The target is pyruvate synthase from Candidatus Bathyarchaeota archaeon, possibly a single domain of the enzyme.

Target sequence: MELLNEIRWHGRAGQGIITVSRLLALAAITEGKHAQAFPEFGPERLGSAMKGYTRISDEPIEIHSPIYEPNIVVVVDPTLIGLVDISEGVKKEGKMILNAFKPFSERFLEELKQKNVKAFKVNATKISLRVLGNDKAANTAVLGALIKVEPLVSLNALIKVLEERFKGPILEKNIEILKMGYEEVEAIKN

Starting minibinder sequence: MKLTKEQREIVKEIFNVLVNVFGEENRELIKRLLDREVEKLEKEEGEITEYQLSKVANKVVEELRK

Co-folded model of the target and the binder:
Amino acid sequence: MELLNEIRWHGRAGQGIITVSRLLALAAITEGKHAQAFPEFGPERLGSAMKGYTRISDEPIEIHSPIYEPNIVVVVDPTLIGLVDISEGVKKEGKMILNAFKPFSERFLEELKQKNVKAFKVNATKISLRVLGNDKAANTAVLGALIKVEPLVSLNALIKVLEERFKGPILEKNIEILKMGYEEVEAIKN
Amino acid sequence: MKLTKEQREIVKEIFNVLVNVFGEENRELIKRLLDREVEKLEKEEGEITEYQLSKVANKVVEELRK
Repeated sequence: MELLNEIRWHGRAGQGIITVSRLLALAAITEGKHAQAFPEFGPERLGSAMKGYTRISDEPIEIHSPIYEPNIVVVVDPTLIGLVDISEGVKKEGKMILNAFKPFSERFLEELKQKNVKAFKVNATKISLRVLGNDKAANTAVLGALIKVEPLVSLNALIKVLEERFKGPILEKNIEILKMGYEEVEAIKN
Repeated sequence: MKLTKEQREIVKEIFNVLVNVFGEENRELIKRLLDREVEKLEKEEGEITEYQLSKVANKVVEELRK
């Protein structure tokens, strides 16, 4: 019964957090759903940490407030774990999609268990490095992982939106990265 | 209030995506609908937010799907 999906994205400036939150919302809109996307910037003196937000619903969205109780949390930059409370407000039986390029601490995993959060991982950084030669498309890989876990939109809708964001070889690589994220995401056992 | 430069870039991206999804034959219709909804939004009092830009896109898609 997920009439409204509220997604919080965690990352840093330059990691395409605003971009990916908007791409997802726009893909949903093109499939006839209602969606919103908006950023939240931290205080300037706290460095680059930032949040993105996406709402998706089959019904019109009348909510104008920030997202306080997301049912989905997506972590593009896992170095924020322990620095920012990435699980804050997450609903019971919510889902967390994590870019994972190093093991998670037992403390973090226990916190997710206590909140009854279902967690999934994908090495989005490795995927981006392998295909693009840098980590600038880790957000795209995590996006692919997200829609595998929660099919908010089709892969085709995301591809159509990517076609307007990227051109040429970069587009082809981002599509490959999206598909690899979709195919490689796996549940974290707890 | 008028759209900021950043907000105009968002509207441009929305336009291009909608043309890609709904087809080139709808380019002029999509432009007309987007311009109309942006004009309505700019006539309203208050600060224009990304929530409202998303609603503009929703409205245009709703018209296209009729």

All structures and binding effects described here are predicted by computation, and none has been measured in the laboratory.

## Variant 1: K55I/R65E

K55I/R65E is strongly disfavored by the calculation relative to the starting design, which remains the running best. In the binder's third helix, Lys55 forms a salt bridge with target Glu62, and Arg65 rests against target Gly32. Isoleucine cannot make that bridge, and glutamate brings negative charge near target Glu31. Either could matter, but the variant has no reliable pose to inspect.

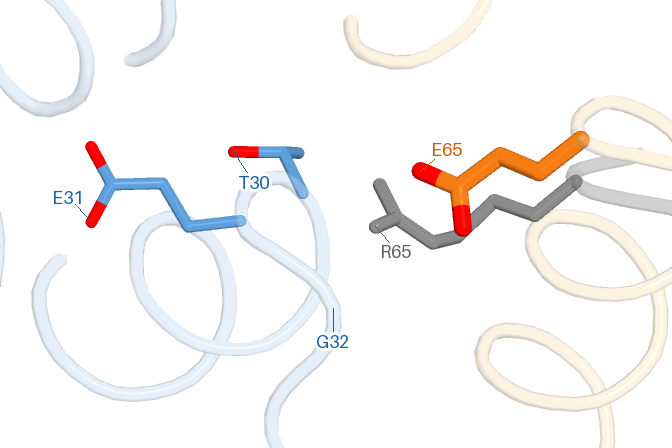
R65E near target Thr30, Glu31 and Gly32, with the old side chain in gray, the new one in orange and target residues in blue. Here and below, any dashes link polar atoms that lie close in one sampled model; some don't hold up in repeat predictions, and the text doesn't count them.

## Variant 2: N16D/N20E

With N16D/N20E, the design is expected to be a much weaker binder. Both asparagines lie in the first helix, against target Glu164, and Asn20 also hydrogen-bonds to target Glu163 and the backbone of target Lys160. The model cannot place the variant confidently. Repulsion is a likely cause, since the new acidic side chains would face an already acidic patch.

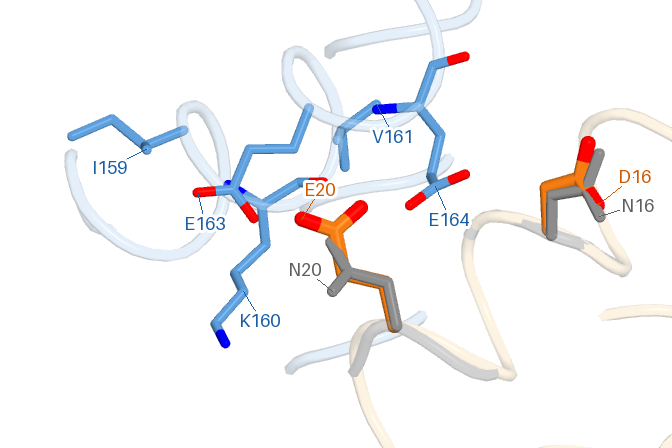
N16D/N20E laid onto the earlier design's pose, near target Lys160, Glu163 and Glu164.

## Variant 3: V17A

V17A is expected to hurt binding. The binder's Val17, in the first helix, sits against target Leu26, Val161 and Glu164. Alanine is probably too small to fill this largely hydrophobic space, although the variant's placement is too uncertain to confirm a gap.

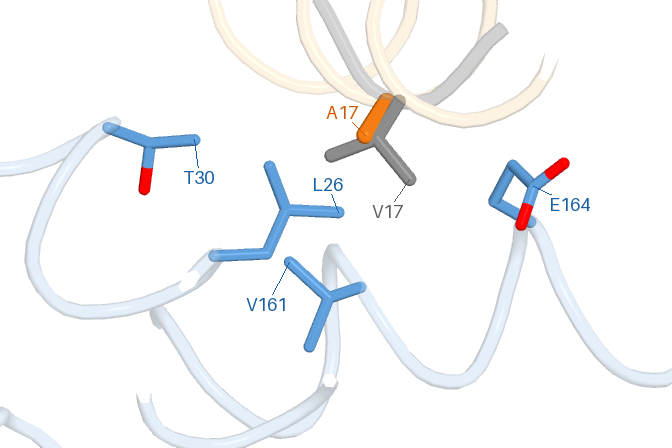
V17A with target Leu26, Thr30, Val161 and Glu164.

## Variant 4: N16Y

The calculation disfavors N16Y. It replaces the binder's small amide beside target Glu164 with a large aromatic ring, and no dependable pose results. Extra bulk may be hard to accommodate next to that glutamate.

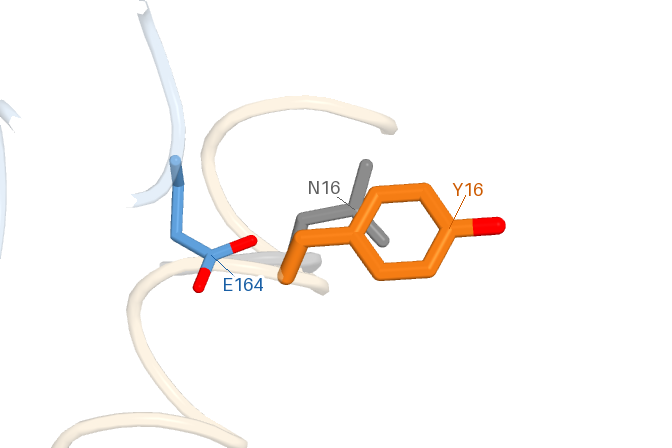
N16Y beside target Glu164.

## Variant 5: R65V

R65V is expected to give a weaker binder. Near the binder's C-terminus, the long Arg65 side chain reaches target Gly32. Valine is short and branches close to the backbone, which suits helices poorly. With the docking uncertain, lost contact cannot be distinguished from a less stable helix end.

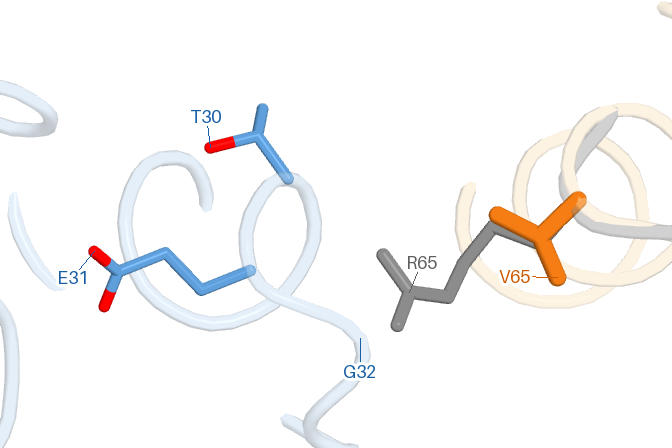
R65V laid onto the earlier design's pose, near target Thr30, Glu31 and Gly32.

## Variant 6: N20L/Y51F

The pair N20L/Y51F is disfavored by the calculation. Leucine cannot reproduce the side-chain hydrogen bonds from the binder's Asn20 to target Lys160 and Glu163. In the third helix, phenylalanine retains the ring that Tyr51 lays against target Gln36 and His64, dropping only the hydroxyl. N20L looks the more disruptive mutation, but neither is tested alone and the pose is unresolved.

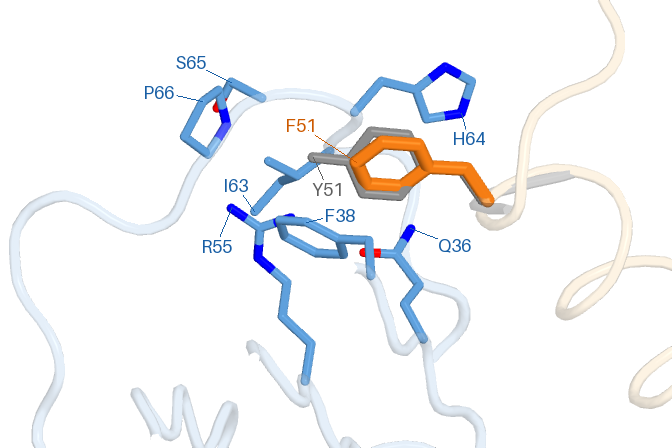
Y51F among target Gln36, Phe38 and His64.

## Variant 7: A57R/V61Y

A57R/V61Y is expected to hurt binding badly. Ala57 and Val61 lie a turn apart in the binder's third helix, and both touch target Ile29. Much larger side chains would plausibly crowd that isoleucine and push the helix away, consistent with the model finding no convincing placement.

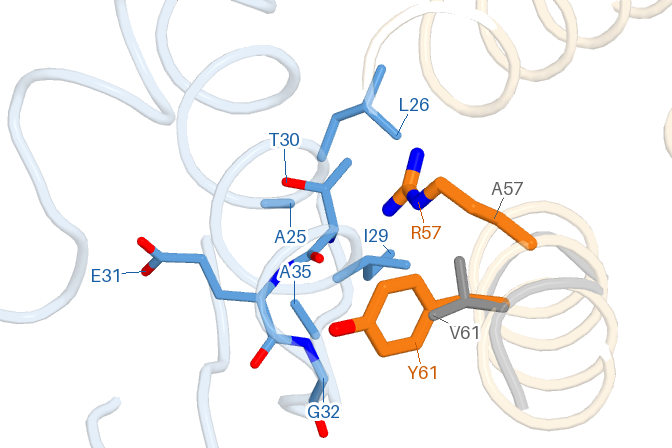
A57R/V61Y laid onto the earlier design's pose, around target Leu26, Ile29 and Thr30.

## Variant 8: N16T/R65L

The calculation rates N16T/R65L about level with the running best, so it is not kept. The binder settles into a different pose. Thr16 has no lasting contact to replace that of Asn16 with target Glu164. Leu65, away from target Gly32, lies against target Phe38 and His64 and hydrogen-bonds to His64 through its backbone. This result therefore says little about either mutation in the original pose.

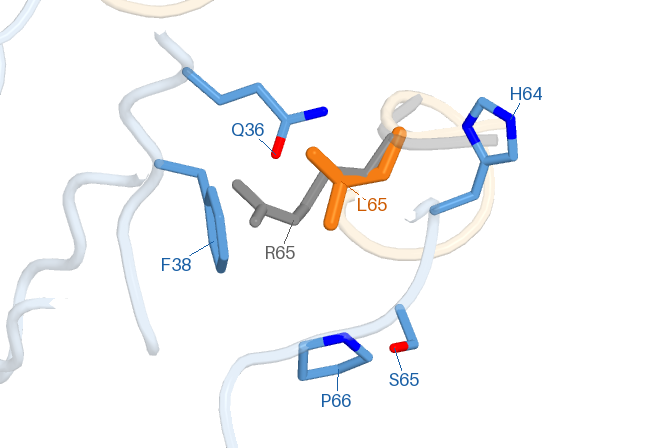
R65L near target Phe38 and His64, with the old binder laid onto the new pose.

## Variant 9: Y51S/A57L

A much weaker binder is expected from Y51S/A57L. Serine removes the aromatic surface that the binder presents to target Gln36 and His64, while leucine adds bulk where Ala57 meets target Ile29. The variant may leave a hole in one place and crowd another, though its pose is too doubtful to show either.

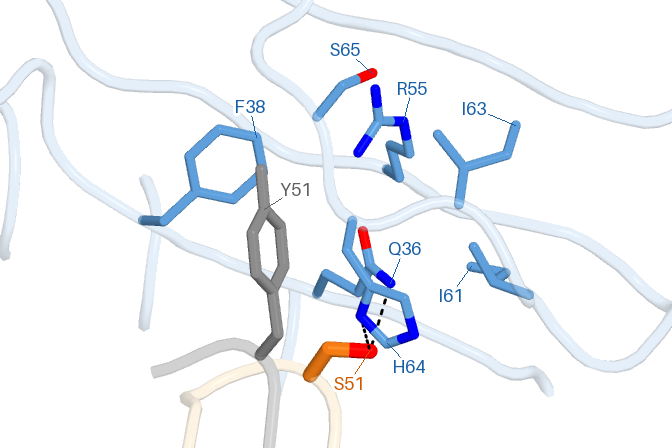
Y51S with target Gln36, Phe38 and His64.

## Variant 10: N16D/V61E

N16D/V61E is heavily disfavored by the calculation and yields no trustworthy pose. The binder's Asp16 would again face target Glu164, and Glu61 would put a charge where valine covers the hydrophobic target Ile29. Both mutations look chemically mismatched, and their effects cannot be separated.

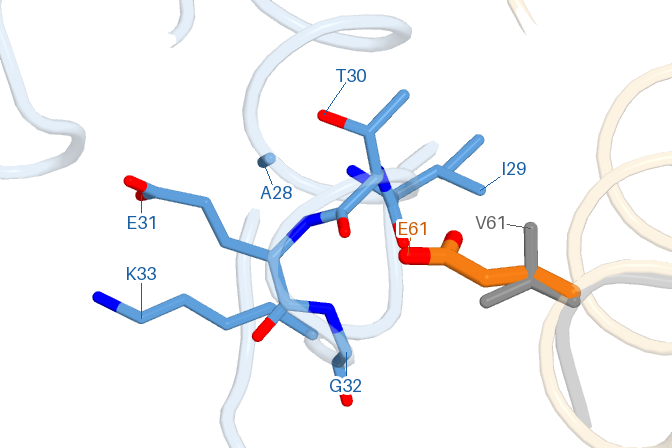
V61E laid onto the earlier design's pose, near target Ile29, Thr30 and Glu31.

## Variant 11: N16V

On its own, N16V is expected to weaken binding greatly. Valine is close to asparagine in size, but offers target Glu164 no polar group and may strain the binder's first helix. The model gives no firm placement, and losing this peripheral contact does not readily explain so large an effect.

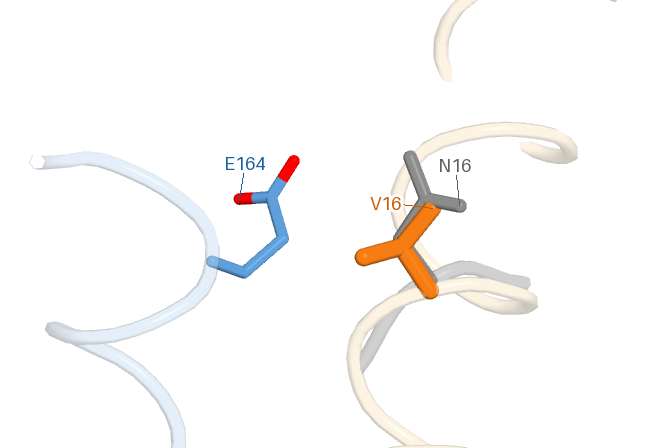
N16V beside target Glu164.

## Variant 12: V17W/F22H

The calculation strongly disfavors V17W/F22H. Tryptophan is probably too large for the space that the binder's Val17 occupies between target Leu26, Val161 and Glu164. The binder's Phe22 only grazes target Thr30, so a polar histidine there might instead disturb the binder's own packing. No settled pose is available to test either idea.

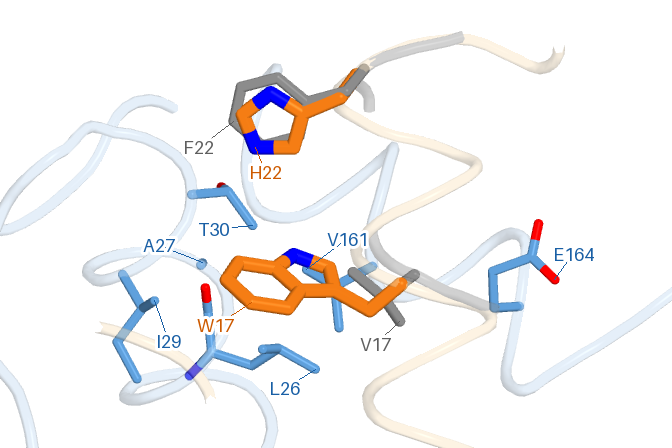
V17W/F22H laid onto the earlier design's pose, near target Leu26, Thr30, Val161 and Glu164.

## Variant 13: S54L

S54L is expected to be a much stronger binder and becomes the running best. In the binder's third helix, Ser54 only brushes target Ile29, Ala35, Gln36 and Ala37. Leucine reaches far enough to pack against Ile29, Gln36 and Ala37, apparently filling a mostly nonpolar hollow between a target helix and strand. Because this is the only mutation, the gain belongs to it. A small polar residue that faces hydrophobic surface without quite reaching it is a promising place to add bulk.

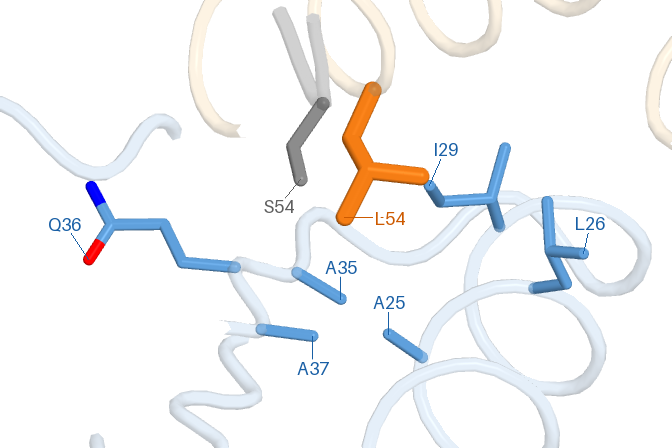
S54L among target Ile29, Ala35, Gln36 and Ala37.

## Variant 14: I10Q/V17A

Added to the Leu54 design, I10Q/V17A is expected to hurt considerably. In the first helix, Ile10 packs against target Arg22, whereas Gln10 hardly reaches it. Ala17 touches target Leu26 but loses valine's contacts with target Val161 and Glu164, and the binder's Asn20 also slips off Glu164. The first helix appears to lose its grip, in line with the earlier result for V17A alone.

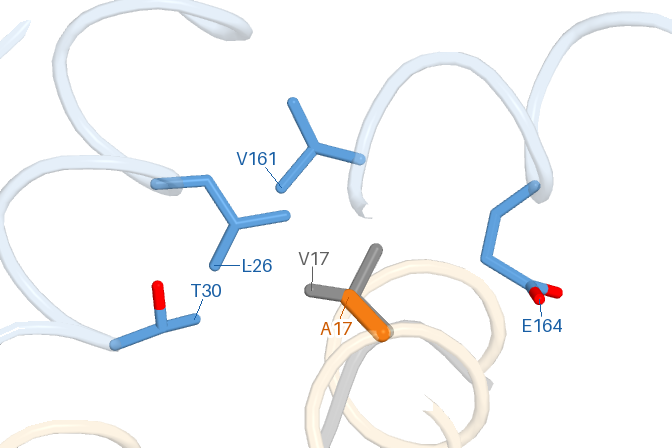
V17A in the Leu54 design, with target Leu26, Val161 and Glu164.

## Variant 15: I10Q/E13D

I10Q/E13D is expected to make little difference and is set aside. Gln10 again makes only glancing contact with target Arg22, and the shorter Asp13 loses the light contacts of Glu13 with target Arg22, Leu23, Leu26 and Arg165. The binder's Glu50 gains packing against Arg22, while its Leu54 loses target Ala37 and its Ala57 loses target Ile29. The tolerance of I10Q here suggests that V17A caused most of the previous variant's decline.

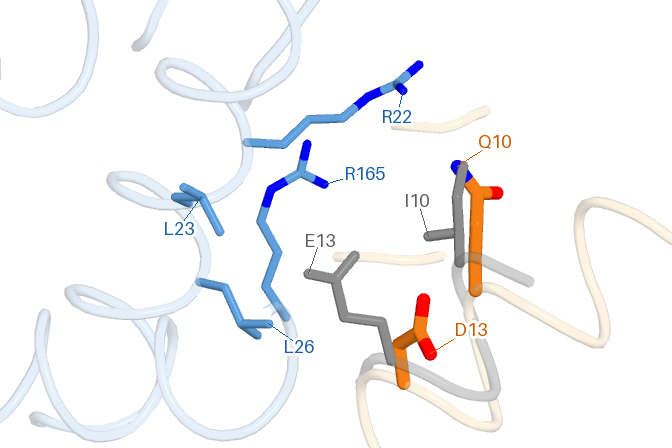
I10Q/E13D near target Arg22, Leu23, Leu26 and Arg165.

## Variant 16: T49K/N58Q

T49K/N58Q is favored by the calculation, and both mutations join S54L in the running best. Binder position 49, in the loop before the third helix, makes no persistent target contact as threonine or lysine. Gln58 keeps the packing of Asn58 against target Ile29 and His34 but loses the hydrogen bond to the backbone of target Lys33. The binder's Tyr51 also loses target Gln36, and its Ala57 loses target Ile29.

These contacts do not explain the gain. Glutamine's greater preference for helices or lysine's added charge could contribute.

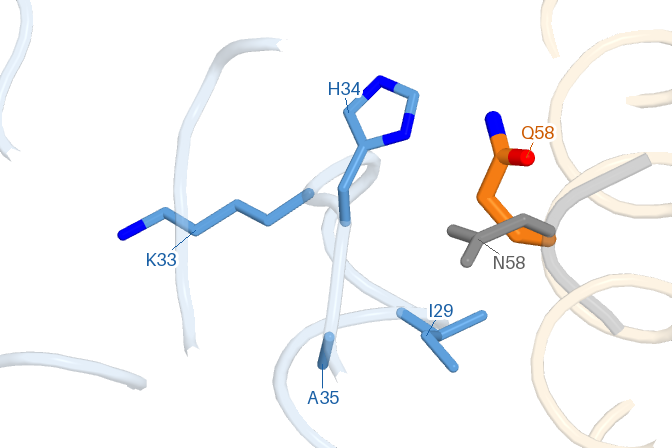
N58Q with target Ile29, Lys33, His34 and Ala35.

## Variant 17: I14M/N16G

I14M/N16G is expected to help, and the variant takes over as the running best. In the first helix, Met14 packs against target Leu26 as Ile14 does, while Gly16 retains only a faint contact with target Glu164. The binder's Asn20 stops packing against Glu164, and its Gln58 gains a hydrogen bond to target His34.

Flexible methionine and the absence of a side chain at position 16 may let the binder seat slightly differently, though neither mutation can be credited alone. Packing by Asn16 is evidently dispensable here, so the earlier setbacks at that position may reflect the residues introduced.

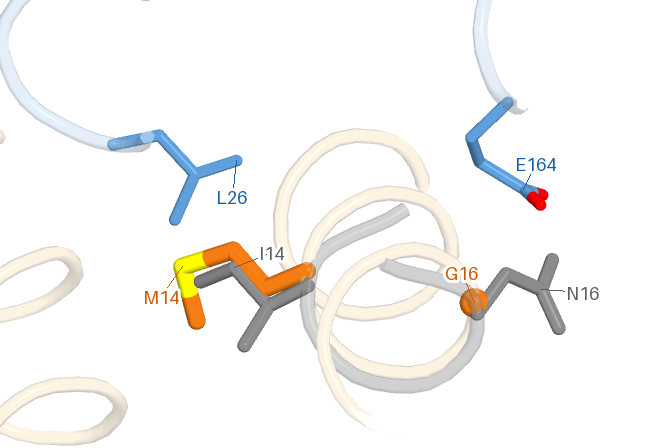
I14M/N16G beside target Leu26 and Glu164.

## Variant 18: K12D/R65N

The calculation finds K12D/R65N roughly neutral, leaving the running best unchanged. Binder position 12, in the first helix, only skims target Glu164 as either lysine or aspartate. Asn65 gives up arginine's contact with target Gly32. That contact seems inessential, which suggests that R65V suffered for another reason, perhaps valine's poor fit in a helix.

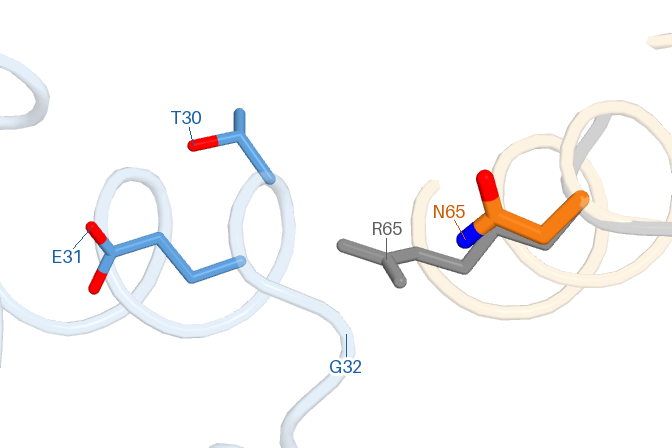
R65N near target Thr30, Glu31 and Gly32.

## The best design and what the target favors

The best design carries I14M/N16G/T49K/S54L/N58Q. It has a confidently modelled interface and is expected to be a much stronger binder than the starting design.

Final sequence: MKLTKEQREIVKEMFGVLVNVFGEENRELIKRLLDREVEKLEKEEGEIKEYQLLKVAQKVVEELRK

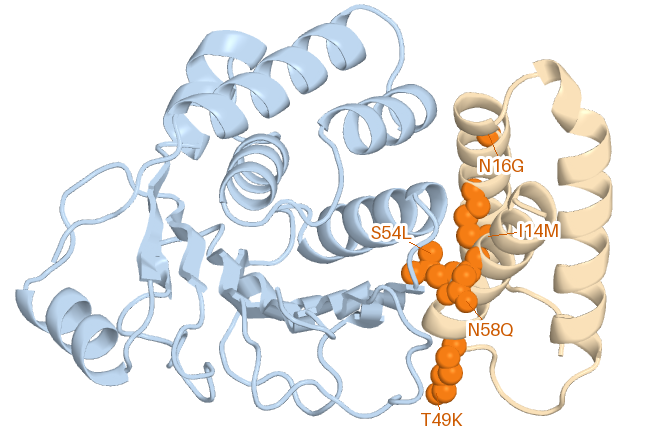
The final complex, with the target in pale blue, the binder in pale orange and side chains that differ from the start as orange spheres.

The predictions favor a closely fitted hydrophobic center, supplied by the binder's first and third helices. The clearest preference is for leucine at binder position 54, against target Ile29, Gln36 and Ala37. Valine at 17 suits target Leu26, Val161 and Glu164 better than alanine does. The binder's Met14 also covers Leu26, its Val21 meets target Thr30 and Lys160, and its Val61 covers Ile29.

Around this center, the favored design uses polar and aromatic side chains. The binder's Asn20 hydrogen-bonds to target Glu163 and the Lys160 backbone, its Gln58 hydrogen-bonds to target His34, and its Tyr51 lies against target Gln36 and His64. The binder's Glu13 and Glu50 form salt bridges with target Arg165 and Arg22, respectively. Binder positions 10, 12, 13 and 65 tolerate some substitutions, and glycine at 16 is favored together with Met14.

The calculations argue against alanine at binder position 17, valine or tyrosine at 16, and valine at 65. On the less direct evidence of paired mutations, they also discourage acidic residues at 16 and 20 facing target Glu163 and Glu164, bulky residues at 17, 57 and 61, a charge at 61, and removal of the ring at 51.